Researcher: The target is the Activator of Hsp90 ATPase homologue 1/2-like C-terminal domain-containing protein from Flavobacteriaceae, or possibly one domain of it: MGQKLEDRILSEIDTTIANNIVLKQSFTVNVPIDSVWNAYTTKKGWESWATSIAEVDFKINGRIRTNYNKKGEIGDKNTITLYVVNYIPKKQITLQAKLTKNFPEFMKKDEKDLFNIIHFKEINTSKTEVISYGIGYKNSKKYNSLLKFFIQGNVTSCGNLINYLETGKTSVKY

The starting design is a 64-residue minibinder: DEEEELRELLKFIIKMIINRYGPGMTVKEIFKIVQEFVKDNGIEMSDDEIREIIEYVIEEYENQ

Computed backbone of the complex, before any changes:
């Protein structure tokens, strides 16, 4: 089920600038841009494709907090926090992950440079392009290996998003 | 040093796998994912060391 949808995600790593390696992941989805925007900006959206539990305070300097474990709660040791740095309605969202003690020290040292920038483009009234940029990575073996790991996790999540948006069903298993 | 950084990276990856999939994933399944990751990235690490890192992370995770 997820493998065919995962094939729709194009992933590439741009190594042109050594201290700002960019992970670009893009796809199109056959729904209006408003549907895509709502999926990225609401509790119902996040809980339908990205995670099991979400608290979404979608405002500049707000937080999106998630937990993959449906038996957990926001604030426990498994909680993921994303800061909403800024956004342009239906065009762009910039997110920054909170790097906890579980993250490698080499990544935590670079925390201020690491962002995810998501672009949305209306192709037509029933089709939307999404392009995600993970930025600020370094050109090293450890970061290249880390990026390979992130790519697969992100591809799976994008496949779940496409499934949710195009069918209205969620098949997320956590 | 390089070996210490690679171990730190593997610990993080295992934590992310457990965080995302943990209730439905066995230690054997985690081992296979890590083993494949190590191979795909040209990391020289024995199966015994991989198991030791997985066990360390699981114990640390349970004590948080």
């Amino acid at each position: 089920m997820g493998q065919k949808l995962e094939d729709r995600i194009l992933s590439e790593i741009d190594t042109t600038i050594a201290n700002n390696i960019v992970l670009k992941q893009s796809f199109t989805v056959n729904v209006p841009i408003d549907s895509v925007w709502n999926a990225y900006t609401t509790k119902k959206g996040w809980e339908s494709w990205a995670t099991s539990i979400a608290e979404v305070d979608f405002k500049i300097n707000g937080r999106i907090r998630t937990n993959y474990n449906k038996k957990g709660e926001i604030g426990d040791k498994n909680t993921i926090t994303l800061y909403v740095v800024n956004y342009i309605p239906k065009k762009q969202i910039t997110l920054q992950a909170k790097l906890t003690k579980n993250f490698p020290e080499f990544m935590k040292k670079d925390e201020k440079d690491l962002f995810n920038i998501i672009h949305f483009k209306e192709i037509n009234t029933s089709k939307t392009e999404v392009i995600s940029y993970g930025i600020g990575y370094k050109n090293s073996k450890k970061y290249n290996s880390l990026l390979k790991f992130f790519i697969q996790g992100n591809v799976t999540s994008c496949g779940n998003l496409i499934n949710y948006l195009e069918t209205g069903k969620t098949s997320v298993k956590y | 040093d390089e070996e210490e950084e690679l171990r730190e990276l593997l610990k993080f990856i295992i934590k992310m796998i457990i965080n995302r999939y943990g209730p439905g994933m066995t230690v054997k399944e985690i081992f296979k994912i890590v083993q494949e990751f190590v191979k795909d990235n040209g990391i020289e690490m024995s199966d015994d060391e991989i198991r030791e890192i997985i066990e360390y992370v699981i114990e640390e995770y349970e004590n948080q």

Where does it sit?

Modeller: Binder helix 1 lies across target F103, P104, L146, F149 and F150 and reaches Y68 and S157. Helix 2 meets target S145 and F149, and helix 3 meets target K77 and N78. Every residue we name above 64 is the target's, and the rest are the binder's. All structures and outcomes are computed, not measured in the lab. Each variant is compared with the reference, the best design so far.

Researcher: Would I17M with F37N count as affinity-maturing?

Modeller: No, predicted affinity erodes sharply. In helix 1, M17 still touches target F149, but in helix 2, N37 gives up the phenylalanine's hold on S145 and F149, and the pose shifts. A small polar amide probably covers that aromatic surface poorly, though either edit could contribute.

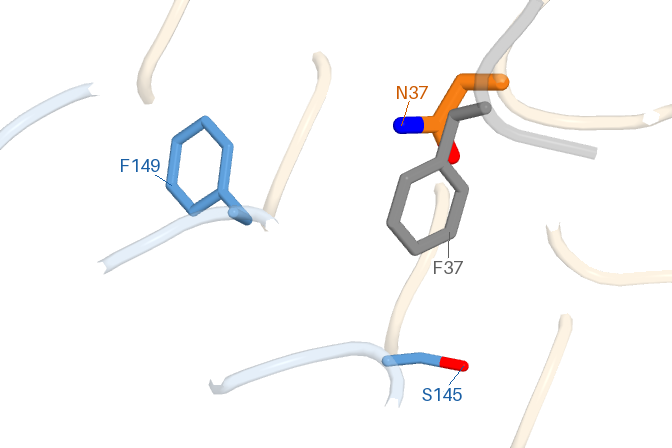
F37N beside target S145 and F149, with the old side chain gray, the new one orange and target residues blue. Only one of the repeated predictions is pictured each time, with dashes for its possible hydrogen bonds; the text follows the consensus of the predictions, so the two can differ.

Researcher: Do F37M and G42D improve affinity?

Modeller: No, modelled affinity drops steeply. M37 only grazes target F149, while loop residue D42 hardly reaches K141, like the glycine before it. A flexible chain may be a poor substitute for a flat ring, but the edits aren't separated.

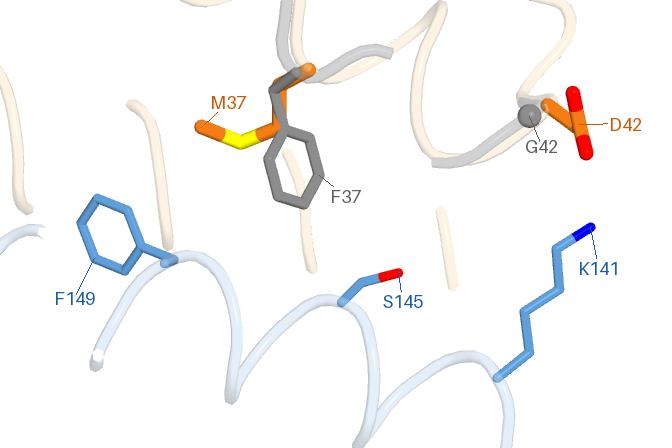
F37M and G42D with target K141, S145 and F149.

Researcher: Would leaving out D1S with K15Y mean missing a better binder?

Modeller: Yes, it is predicted to bind better, and becomes the reference. Position 1 has no lasting target contact either way. In helix 1, Y15 rests on target N102 as lysine did and adds a hydrogen bond to N78, although N19 loses one there and Y61 leaves K77. Tyrosine's ring and hydroxyl plausibly suit this polar edge, but both edits carry forward with shared credit.

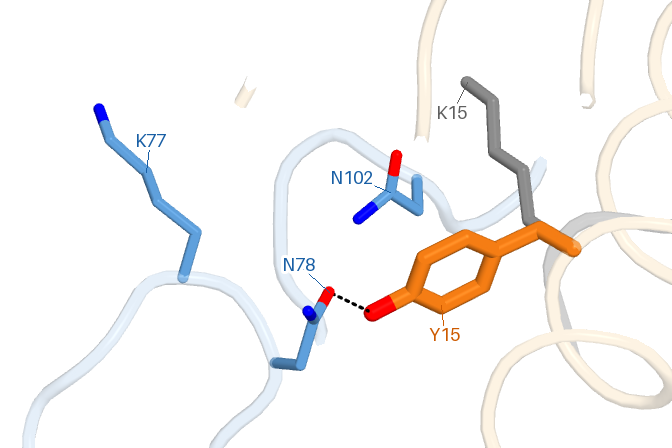
K15Y with target K77, N78 and N102.

Researcher: Does the F12M, R20N variant bind more tightly than the reference?

Modeller: No, computed binding is weaker. Both sit in helix 1. M12 keeps target F103 and P104 but loses L146 and F150. N20 touches I80 in place of arginine's contacts with Y68 and Y174, and lacks its hydrogen bonds to S157, Y174 and the G153 backbone. The pose shifts, perhaps because both anchors loosen.

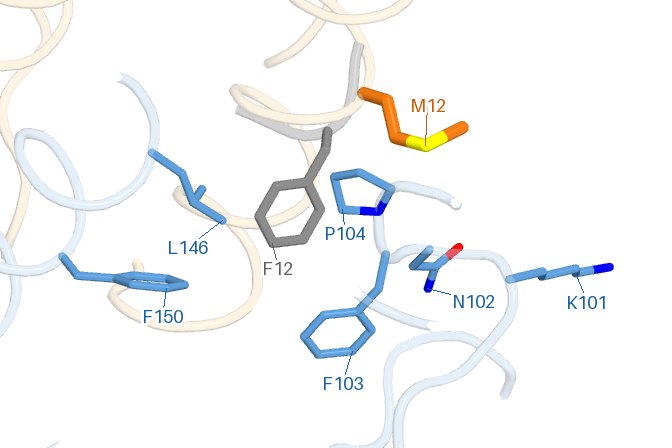
F12M with target F103, P104, L146 and F150.

Researcher: Do F12H and Y61M strengthen binding?

Modeller: No, predicted binding gets much weaker. H12 lies against target N102, F103 and P104, away from L146 and F150, so a smaller polar ring seems ill suited to that hydrophobic patch. In helix 3, M61 bonds to N78 through its backbone and touches Y68. The pose moves, and E5 loses its salt bridge to K142.

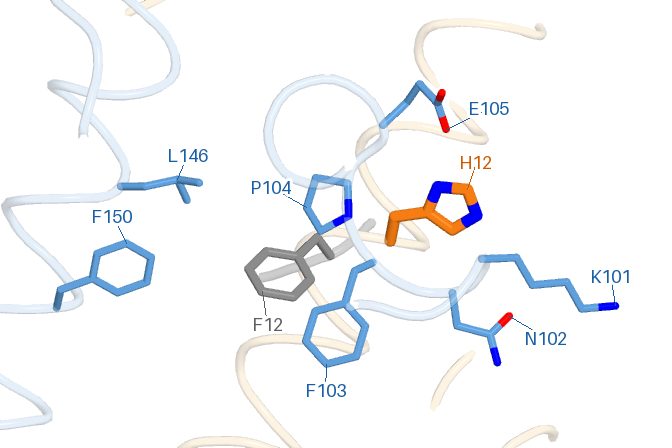
F12H with target N102, F103, P104, L146 and F150.

Researcher: Would I17M with Q64M mature affinity?

Modeller: No, expected affinity falls a long way. M17 retains target F149, and terminal M64 stays on K77, adding a backbone hydrogen bond. Those contacts don't explain the fall, but F37 loses F149 and N41 slips against S145. Both variants carrying I17M fare badly, so it may disturb neighbouring packing, though it never appears alone.

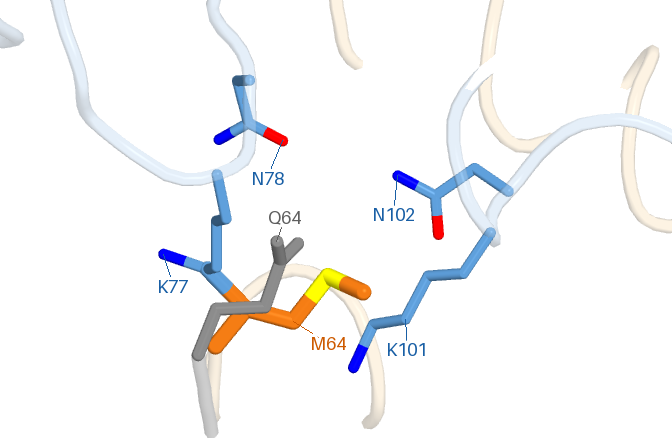
Q64M with target K77, N78 and N102.

Researcher: Is affinity improved by F12Q and F37K?

Modeller: No, predicted affinity drops drastically. The binder has no reliable placement, so I can't describe new contacts. Polar or charged side chains replace both rings facing the target's hydrophobic surface, which probably removes much of the reason to dock there.

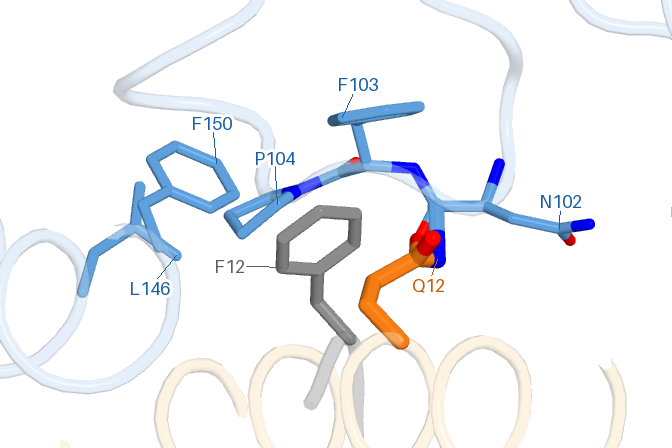
F12Q with target F103, P104, L146 and F150.

Researcher: If I skip E8Y with Y21N, do I miss a better binder?

Modeller: No, modelled binding declines heavily. In helix 1, Y8 still touches target P104 but loses glutamate's hydrogen bond to the E105 backbone. That bond may matter more than the repulsion between the two acids. Further along the helix, Y21 only brushed T156 and Y174, and N21 brushes just Y174, so the contacts say little about its share.

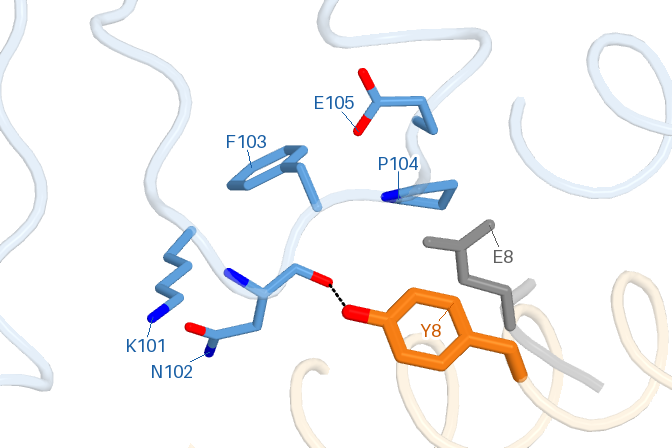
E8Y with target P104 and E105.

Researcher: Does the E5D, I43E variant bind the target more tightly?

Modeller: No, predicted binding is essentially unchanged. In helix 1, D5 preserves the salt bridge to target K142. In a loop, E43 forms another with K141, where isoleucine had no regular contact. Exposed charge pairs often gain little because water competes for them. Neither edit is kept from this variant.

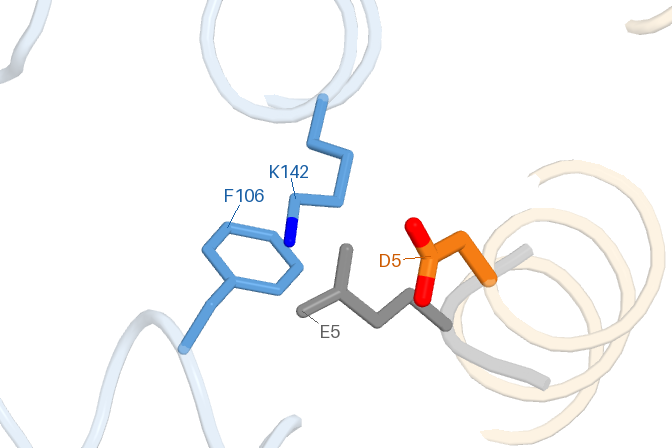
E5D with target F106 and K142.

Researcher: Do L9Q and Y21Q strengthen binding?

Modeller: No, computed binding weakens greatly. L9, in helix 1, lay against target F106 and L146. Q9 keeps L146 and hydrogen-bonds to S145 but leaves F106, plausibly a poor trade in a hydrophobic spot. Q21 only skims Q152 and T156, and losing its ring could also matter.

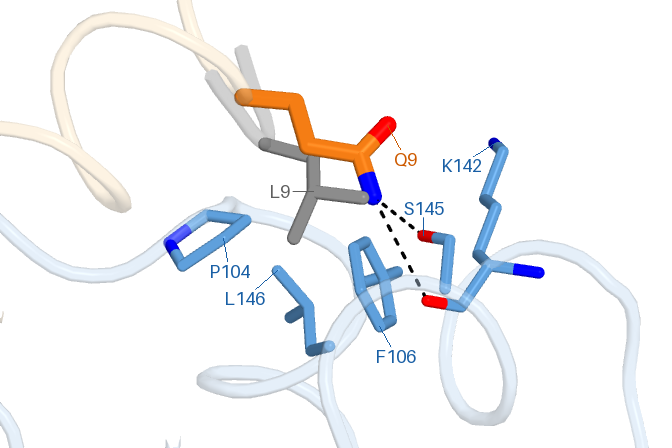
L9Q with target F106, S145 and L146.

Researcher: Are E8R and R20Q an affinity-maturing pair?

Modeller: No, they erode predicted affinity severely. Although opposite in charge to target E105, R8 finds no stable contact. Q20 keeps only Y68, apparently unable to reproduce arginine's reach and hydrogen bonding. The pose shifts as well.

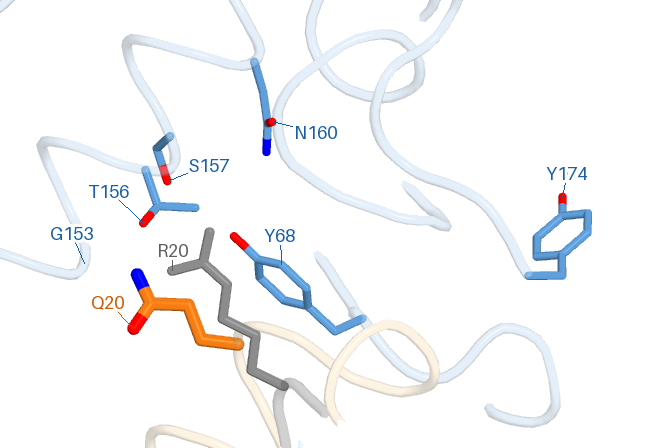
R20Q with target Y68, G153, S157 and Y174.

Researcher: Does affinity improve with E5D and F37Y?

Modeller: Yes, modelled affinity improves, and both edits enter the reference. Y37 preserves the ring's contacts with target S145 and F149 and adds a hydrogen bond to the S145 backbone. D5 holds the K142 salt bridge and also touches F106. Since E5D left the outcome flat alongside I43E, tyrosine is the likelier cause, though it isn't isolated.

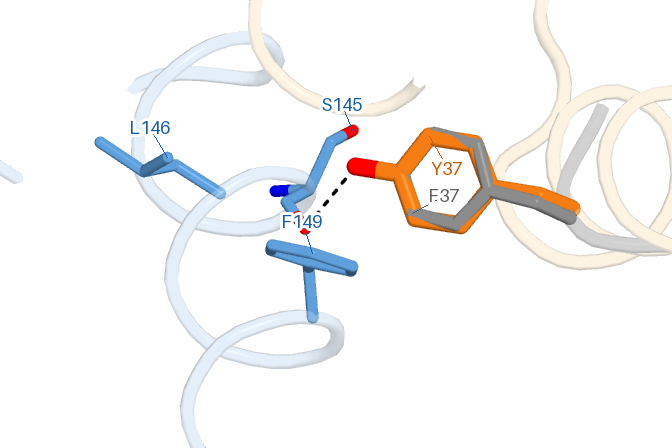
F37Y with target S145, L146 and F149.

Researcher: Would dropping I13V with N19L cost me a better binder?

Modeller: No, it is expected to bind about the same, so the reference stands. In helix 1, V13 still meets target F149. L19 stays on N78 and adds Y68, while Y61 loses its hydrogen bond to N78. Those changes may offset each other.

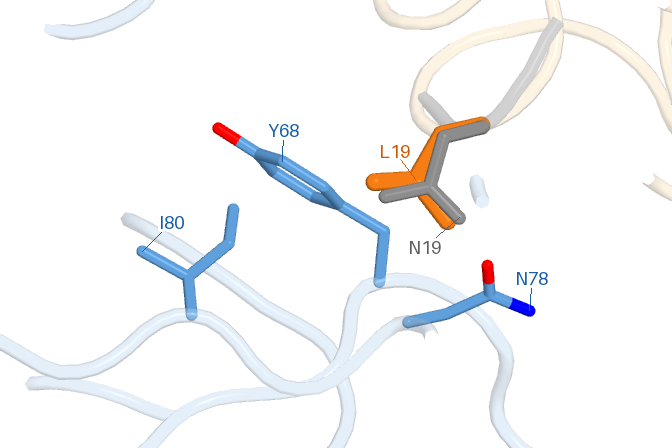
N19L with target Y68, N78 and I80.

Researcher: Is binding tighter with L6F and G22Q?

Modeller: No, the prediction hardly moves. Near the start of helix 1, F6 extends leucine's contact with target K142 to K141, but flexible lysines probably offer a ring little reward. At the helix's other end, position 22 stays clear of the target.

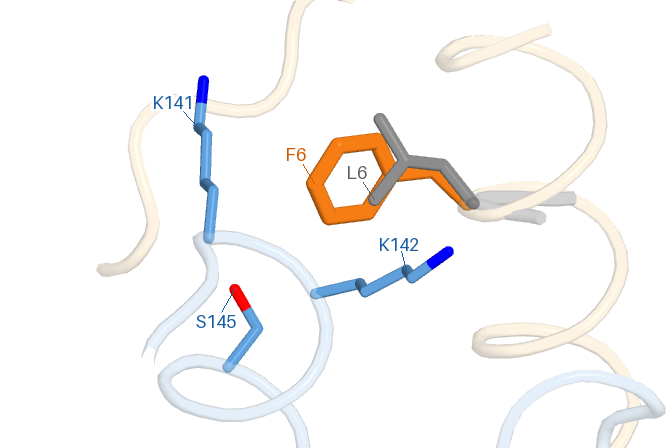
L6F with target K141, K142 and S145.

Researcher: Do Y21H and Q64N strengthen binding?

Modeller: No, predicted binding stays about the same. Where tyrosine grazed target T156, H21 lies against Y174 and bonds to its backbone, but R20 loses its bond to G153. N64 keeps K77. Histidine may be tolerated because it retains a ring, although the amides tried at 21 came with other suspect edits.

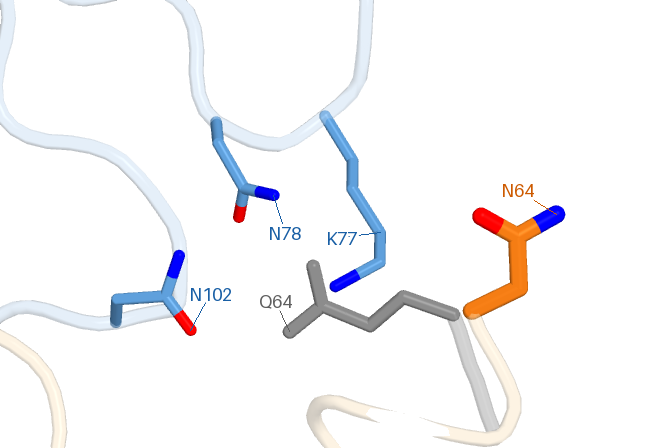
Q64N with target K77, N78 and N102.

Researcher: Would E8D with R20F mature affinity?

Modeller: No, computed affinity erodes. D8 keeps the charge and target P104 but seems too short to bond to the E105 backbone. F20 touches Y68, but its ring cannot supply arginine's hydrogen bonds to G153 and S157. Either loss could be responsible.

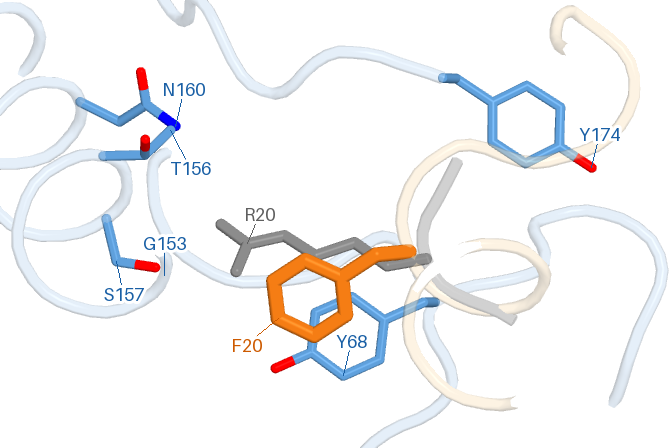
R20F with target Y68, G153, S157 and Y174.

Researcher: Do I13V and N63S improve affinity?

Modeller: No, predicted affinity is steady. V13 keeps target F149, which F12 now touches too, perhaps making up for the smaller side chain. Position 63, in helix 3, makes no consistent target contact before or after.

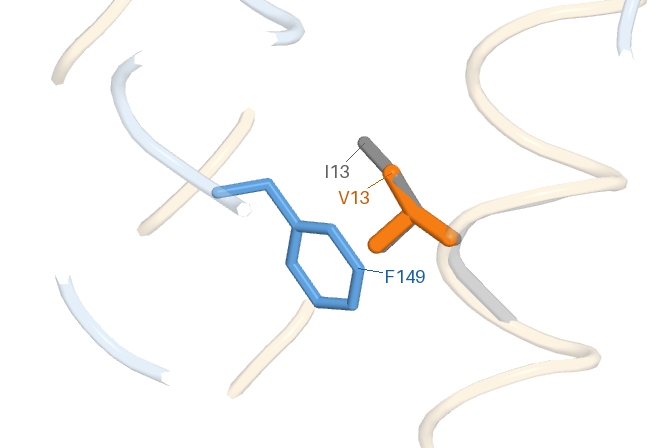
I13V with target F149.

Researcher: Would omitting M25L with Y56E mean missing a better binder?

Modeller: No, modelled binding is about the same. Neither loop position 25 nor position 56 in helix 3 engages the target with either side chain, which likely explains it.

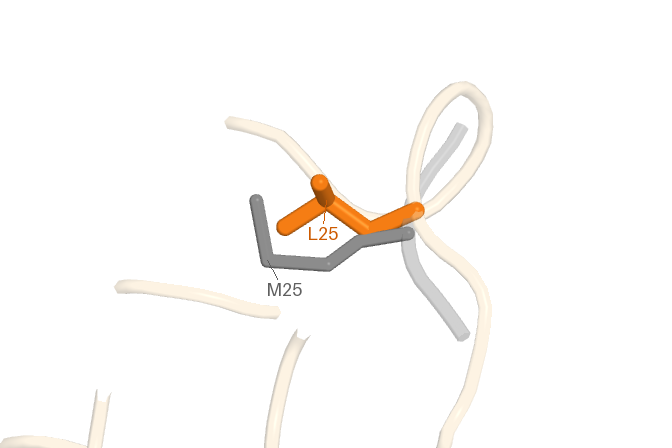
M25L, with no target residue near enough to draw.

Researcher: Does the I13V, G22Q variant bind more tightly than the reference?

Modeller: No, predicted binding is essentially unchanged. V13 and F12 again share target F149, and Q22 remains off the interface. Valine appears sufficient at 13, without offering an advantage.

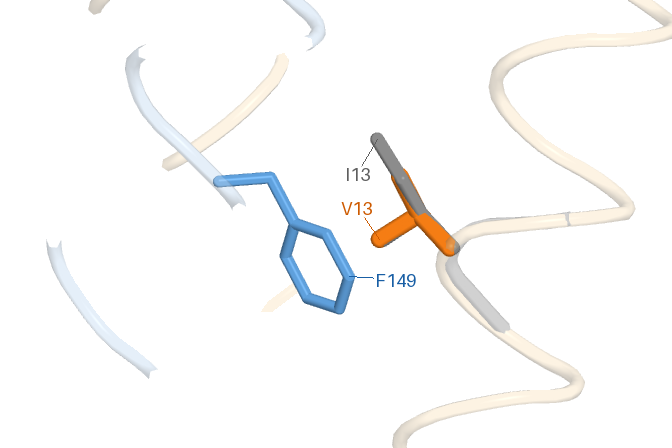
I13V beside target F149.

Researcher: Which design is best overall?

Modeller: The one carrying D1S, E5D, K15Y and F37Y. It is predicted to bind far better than the start, with a confidently modelled interface.

Its sequence is: SEEEDLRELLKFIIYMIINRYGPGMTVKEIFKIVQEYVKDNGIEMSDDEIREIIEYVIEEYENQ

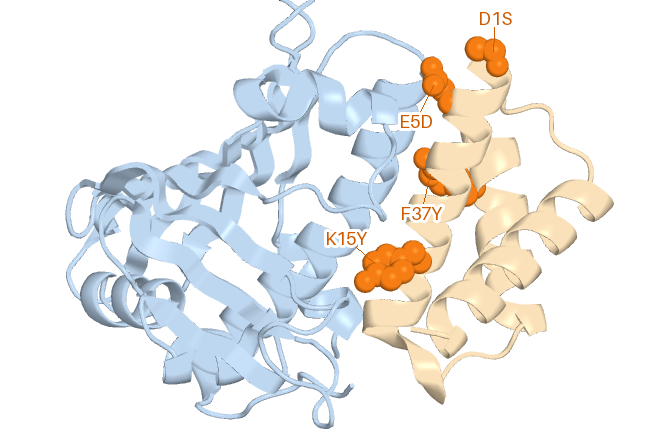
The final complex, with the target pale blue, the binder pale orange and side chains that differ from the start as orange spheres.

Researcher: What does this target want from a binder?

Modeller: The predictions favor a hydrophobic centre, with binder F12 on target F103, P104, L146 and F150, L9 on F106 and L146, and I13, M16 and I17 around F149. Position 37 does best with a ring, particularly tyrosine, which also bonds to the S145 backbone.

Around that centre, they favor polar groups with the right reach: E8 to the target's E105 backbone, R20 to G153 and S157, Y15 to N78, and an acid at 5 facing K142. Positions 6, 13, 19 and 64 tolerate some change, while extra contacts with K141 bring no evident gain.

They argue against replacing F12, E8 or R20, removing the ring at 37, or placing methionine at 17 or an amide at 9 or 21. Because edits come in pairs, each single-position preference remains an inference.